Interviewer: The target is a dehydrogenase from Sulfolobaceae: MSVSVLLNVRHALYDLFADLFLYKFVEDEYKQLLEKIDVVDRELGKQLEEVMGIRVTEIKRVFSETKRSDYLLEYSTLFLSGFGVKPLLPVESKRLFQLMGEKVATFKYTDVIRFYKSKGIVMKFSSQFNPEPDHVSSIFAFMSLLIEEEYEHRSEGRDPFKIVQDEKNFALTHIFSWIPDWINDVINDPRSNIYKIVCSELAKFLQFERKYLGVN

The starting design is a 68-residue minibinder: EEELTPEEKERRKQELMKALSHDPWEFEPTEDDADLSEEEKEAKRKAAKDKGKATRNKRTAMIYDALQ

Here is the predicted structure of the unmutated complex.
């Protein structure tokens, strides 16, 4: 498997999963997500399954079997309000505040911001839903930026080593430190239907990333 | 092995590029030097905008390579 193919599929998955965890309250944005899933499945689905065992067609299927109103309820119940049960907050600092206290949460938030500043960026999603800088969608979007920089260096014959170290360090600190446990909580939550499938496929992707990046 | 016409291949490439083309971030100028003139500040804003355009062009090339 060539490095350029691996960069492309990794980029596409970080992009797709970033989008999957944005709350699609606006109907046009929800329809755009469905179209994106369909296009990614059609164009990349076979390759993603062969390389990583990821079945985008299962994500497509569960969305097609689910009414938009049930999607909205599931997302808000799991990730926003919880409706009398604590939500599984998809935000690193907020989750870590609950589990480990304010000091750890503050260090993690500050470190995410440091990474973004080191690349000269500010997160600015065009969606109506505006995620925090350390929301899972923001974190995955930053990985997609790093992968684009790696592709740029390799395509220009430049040494990618420092960018690859950025990928490894950011993933170790802000992905593998909490997202696998959060994924497991989502998969095992009785409120999960769509996100049980989404997180099951995300778990496969993160297992691949752990090995690919040499993290663990 | 499915054979697509050149027009169908191009259309499907455009659909994938549209699906994956959003930018959830913006490059912003550095703010390390507060003594910059308005011309210097504007040059830094333009450089940040130009970097964003260059990054999008590279993304398009990367996605295009995936469709080969």

Where does it sit?

Designer: Its first helix lies against target residues K36 to L44, a short strand pairs with the target backbone around V122, and its second helix meets target N8, H11, E148 and Y151. All structures and binding effects here come from computation, not measurement.

Interviewer: I'm worried that mutating the binder from A to W at position 19 and W to S at position 25 might wreck binding. Should I be?

Designer: Yes, binding is predicted to worsen greatly. A19 nestles against target K36 and V39, and W25 covers target I121, M123, A141 and L145. The mutant has no reliable placement, so crowding at one site and lost hydrophobic contact at the other are only inferences.

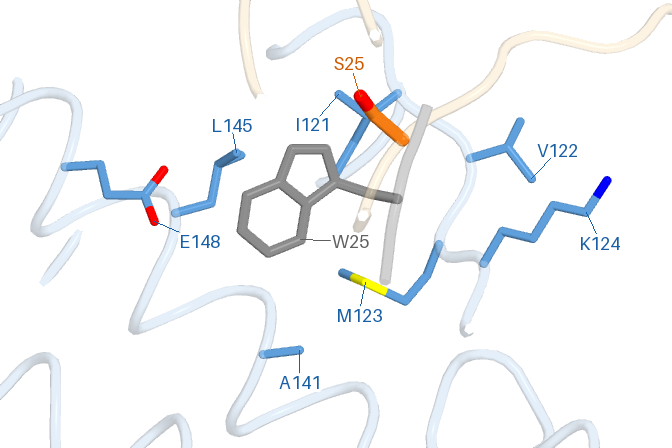
W to S at position 25, old side chain gray and new orange, with target residues including I121, M123 and L145 in blue. In every panel, a dashed line is a polar contact in that particular model; a bond that most other predictions lack is treated as absent in the text.

Interviewer: Is the mutant with E to L at position 26 and M to R at position 62 a poorer binder than the start?

Designer: Yes, it is predicted to be poorer. E26 pairs backbones with target V122 and lies along K124, while M62 touches target H11 and Y151. The new arrangement is too uncertain to explain the drop.

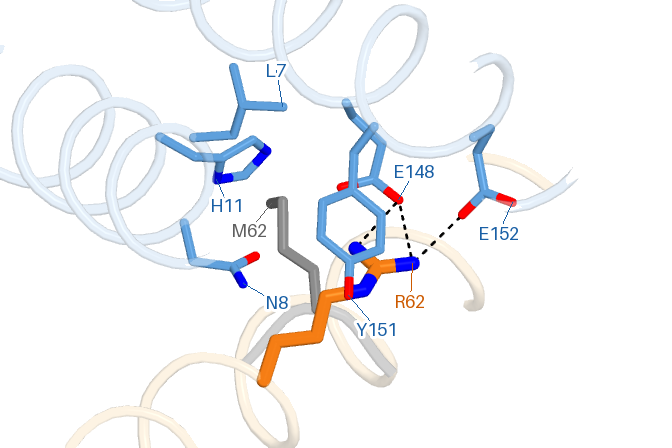
M to R at position 62, near target H11 and Y151.

Interviewer: Summarise the consequence of E to W at position 15 with A to Q at position 66.

Designer: Reduced predicted binding, with no dependable pose. Tryptophan cannot keep E15's salt bridge to target R42, and glutamine may need more room than A66 has beside target N8.

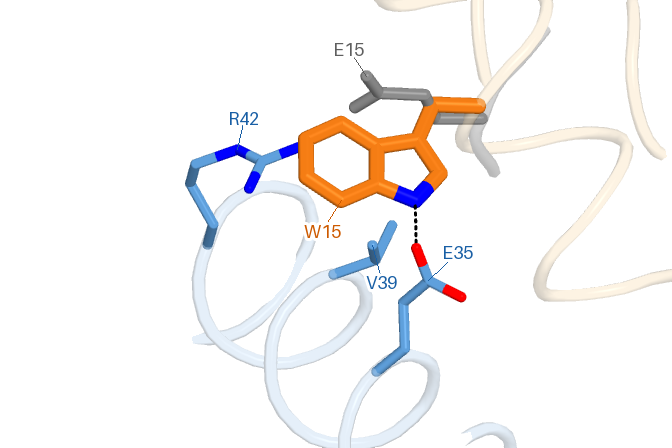
E to W at position 15, near target E35, V39 and R42.

Interviewer: How do R to M at position 12 and L to V at position 20 affect the thermodynamic favourability of binding?

Designer: It is predicted to go down. Methionine lacks the charge for R12's salt bridge to target E43, and valine shortens a side chain that reaches target D15. Either could matter, but the mutant's geometry is unclear.

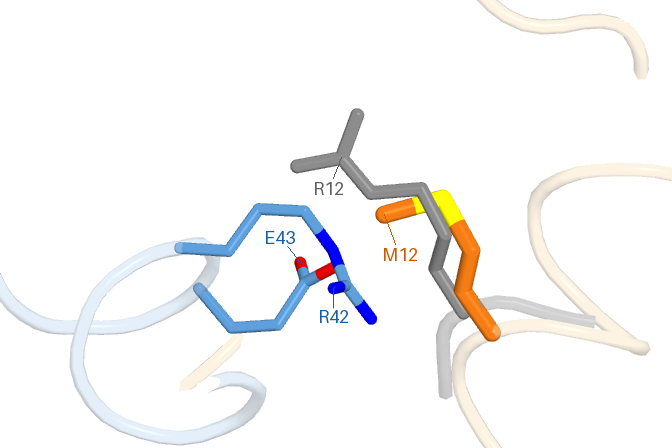
R to M at position 12, near target R42 and E43.

Interviewer: Should I worry about R to K at position 12 with K to S at position 58?

Designer: Yes, binding is predicted to worsen, and the pose is uncertain. Lysine keeps the charge facing target E43 but has less reach. Serine cannot replace K58's salt bridge to target E156.

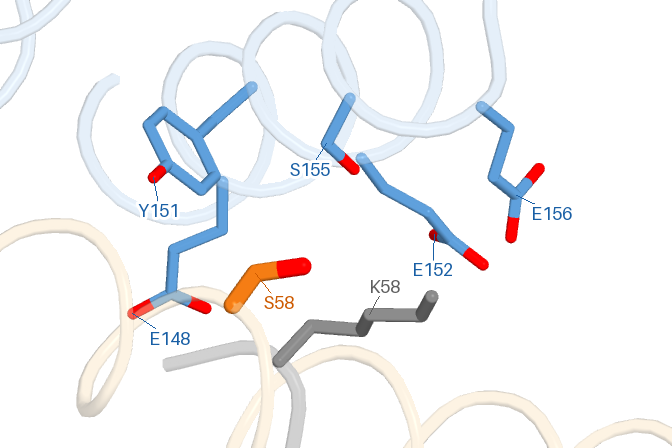
K to S at position 58, near target E152 and E156.

Interviewer: Do R to E at position 59 and D to S at position 65 make a poorer binder?

Designer: Yes, in the prediction, so the start remains the current lead. R59 forms a salt bridge with target E148, and D65 hydrogen bonds to target Y151. An acid facing E148 may be repelled, though no trustworthy pose confirms it.

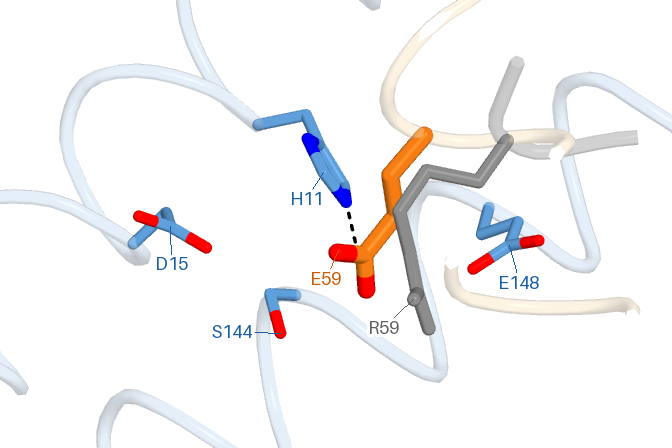
R to E at position 59, near target H11, D15 and E148.

Interviewer: Sum up G to R at position 52 with I to L at position 63.

Designer: Greatly enhanced predicted binding, making this the current lead. Where I63 only grazes target N8, L63 settles against N8 and L44. G52 has no stable contact and R52 just brushes target E148, but replacing glycine may steady the helix. The binder also shifts, and its W25 gains target Y116 and V122. Neither mutation can be credited alone.

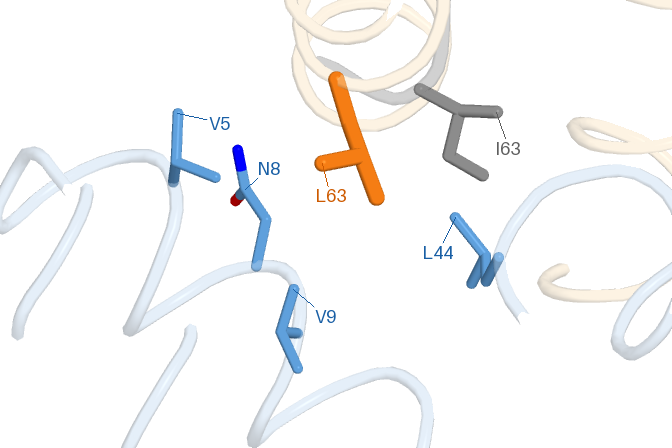
I to L at position 63, with the old binder laid onto the new pose, near target N8, V9 and L44.

Interviewer: What happens to the favourability of binding with R to W at position 12 and E to D at position 26?

Designer: It is computed to fall sharply. D26 keeps the backbone pairing and adds a salt bridge to target K124, but W12 touches only target R42, giving up the bridge to E43. That loss may outweigh the gain.

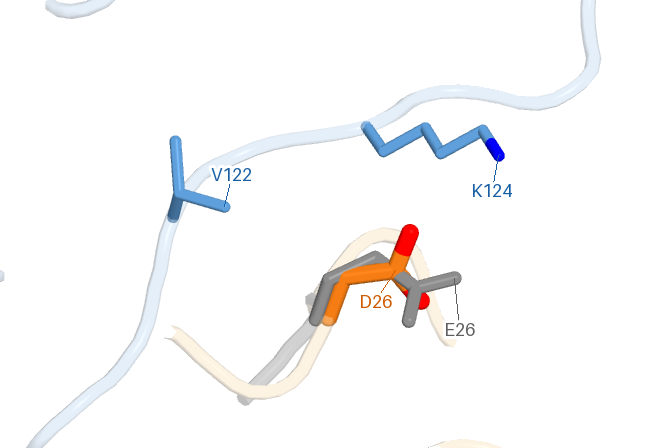
E to D at position 26, near target V122 and K124.

Interviewer: Might L to E at position 16 and R to L at position 59 wreck binding?

Designer: Yes, it is predicted to be far weaker. L16 rests against target V39, E43 and L44. E16 pairs with target R42 but sits near the like-charged E35, and binder R12 loses its salt bridge. L59 keeps R59's neighbours, but not its hydrogen bonds to target N8 and H11 or its bridge to E148.

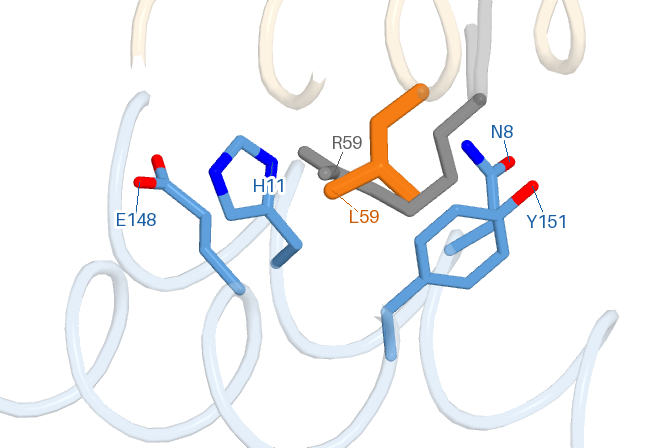
R to L at position 59, near target N8, H11, E148 and Y151.

Interviewer: Is the mutant with L to K at position 20 and E to L at position 26 poorer than the current lead?

Designer: Yes, a far poorer predicted binder. Local contacts don't explain it: position 20 still meets target A12, and position 26 still meets target V122 and K124. Binder W25, however, loses target Y116, V122 and a hydrogen bond to the A141 backbone, so the harm may be indirect.

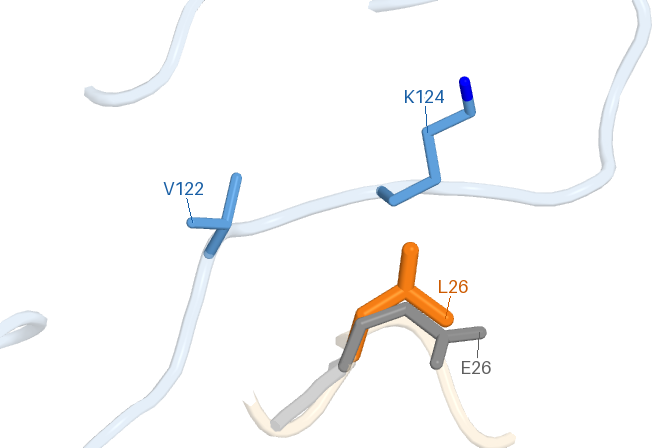
E to L at position 26, near target V122 and K124.

Interviewer: What is the consequence of R to G at position 56 with Y to N at position 64?

Designer: Greatly reduced predicted binding. R56 leans on target H11 and forms a salt bridge with E148, whereas glycine offers only a backbone hydrogen bond to E148 and may loosen the helix. N64 scarcely reaches target E43, which Y64 lies against.

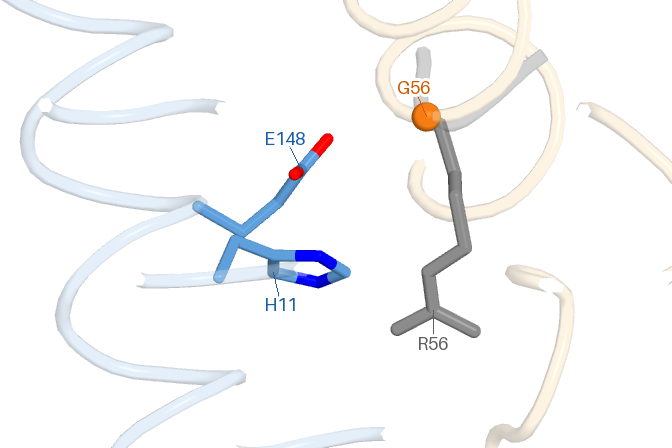
R to G at position 56, near target H11 and E148.

Interviewer: How does favourability respond to R to F at position 59 and M to E at position 62?

Designer: It is predicted to go up, and this becomes the current lead. F59 gives up arginine's polar bonds but adds the hydrophobic target residues L7 and I147. E62 hydrogen bonds to target Y151, which M62 only skims. Both could contribute.

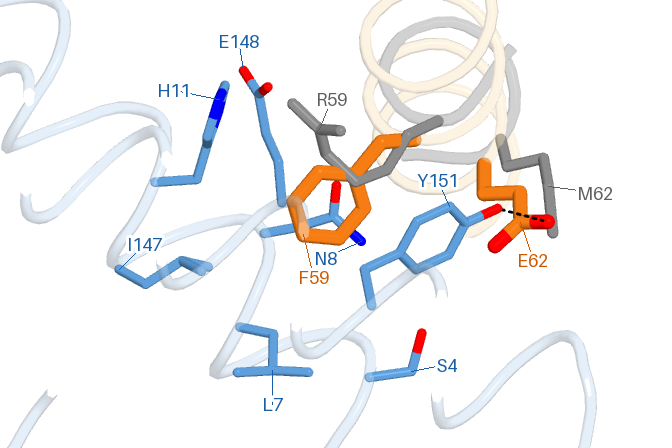
R to F at position 59 and M to E at position 62, near target L7, H11, I147 and Y151.

Interviewer: Should S to H at position 21 with E to M at position 62 concern me?

Designer: Yes, binding is expected to worsen. Position 21 hardly touches target D15 either way. M62 stays against target Y151 without the hydrogen bond, a plausible cause, though binder K51 also loses a salt bridge to target E152.

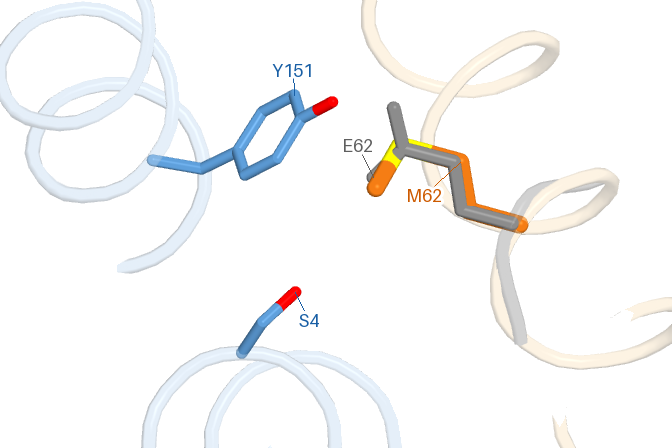
E to M at position 62, near target S4 and Y151.

Interviewer: Do F to R at position 27 and F to M at position 59 give a poorer binder?

Designer: No, a better one by prediction, and it becomes the current lead. M59 trades target L7 for E148, keeps I147 and adds a backbone hydrogen bond with N8, so a flexible side chain may fit well here. Position 27 still only grazes target G120, but neighbouring binder E28 gains a salt bridge to target K117. Either mutation could be responsible.

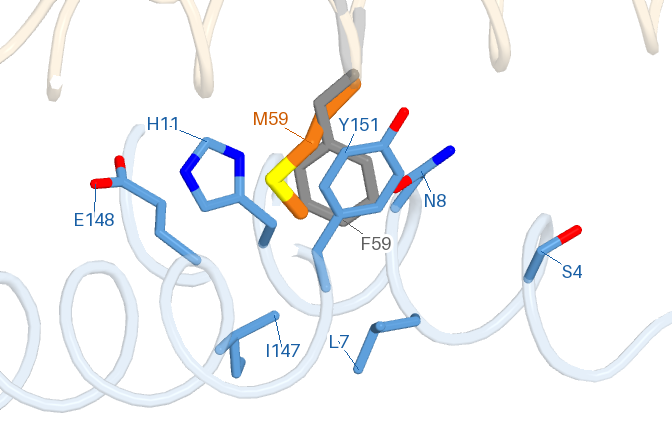
F to M at position 59, near target N8, H11, I147, E148 and Y151.

Interviewer: Summarise the effect of W to Y at position 25 with T to W at position 55.

Designer: Reduced predicted binding. The smaller Y25 loses target Y116, V122 and F142, probably filling the hydrophobic patch less well. W55 spreads over target Y151, E152, S155 and E156 but forfeits T55's hydrogen bond to E152.

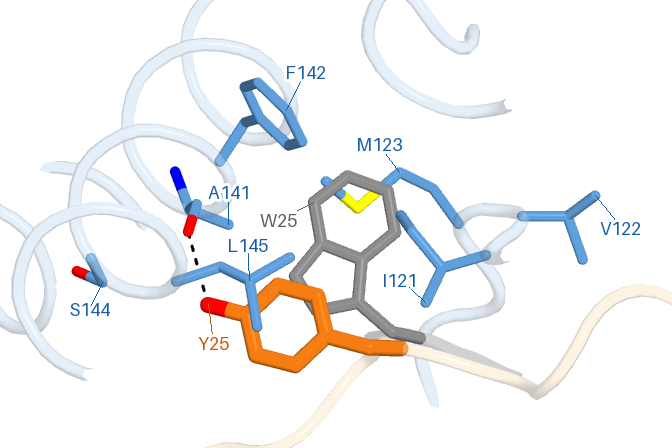
W to Y at position 25, near target I121, M123, F142 and L145.

Interviewer: How is favourability affected by L to N at position 20 and K to L at position 58?

Designer: It is predicted to be about the same, so the current lead stays. N20 keeps target A12 and exchanges contact with D15 for a hydrogen bond to H11. L58 rests on target Y151 as lysine does, suggesting that charge matters little there in this design.

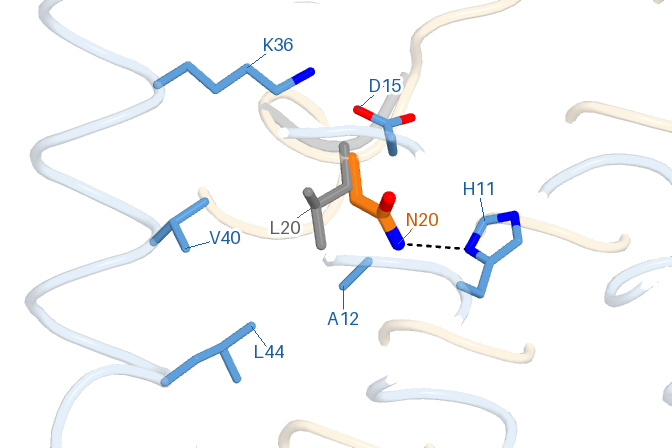
L to N at position 20, near target H11, A12 and D15.

Interviewer: Which design is best overall?

Designer: The one carrying R27, R52, M59, E62 and L63. It has a confidently modelled interface and is predicted to bind far better than the start: EEELTPEEKERRKQELMKALSHDPWEREPTEDDADLSEEEKEAKRKAAKDKRKATRNKMTAELYDALQ

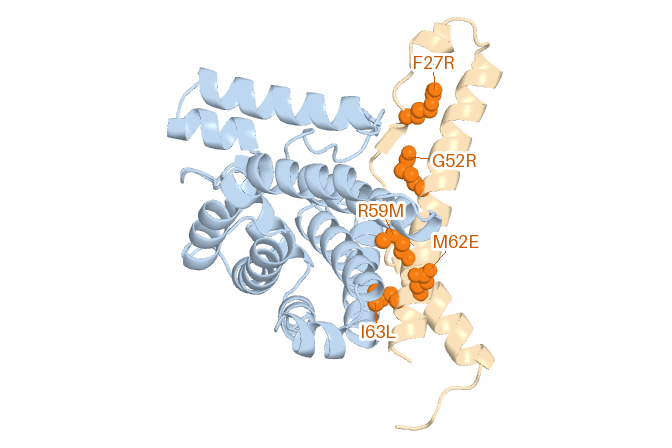
The whole final complex, target pale blue and binder pale orange, with side chains that differ from the start as orange spheres.

Interviewer: What does this target want from a binder?

Designer: The mutations come in pairs, so single preferences are inferred. On the binder's strand, the predictions favor a large aromatic, W25, in the hydrophobic patch around target M123, with E26 and E28 pairing backbones with target V122 and G120. On the first helix, they favor R12 and E15 opposite target E43 and R42, a hydrophobic L16 and a small A19.

On the second helix, they favor R56 beside target E148, M59 reaching target I147, T55 and E62 hydrogen bonding to target E152 and Y151, and L63 against target L44, accompanied by R52. They disfavor shrinking binder W25, replacing R12 or E26, placing an acid at position 16 or 59, and putting glycine at position 56.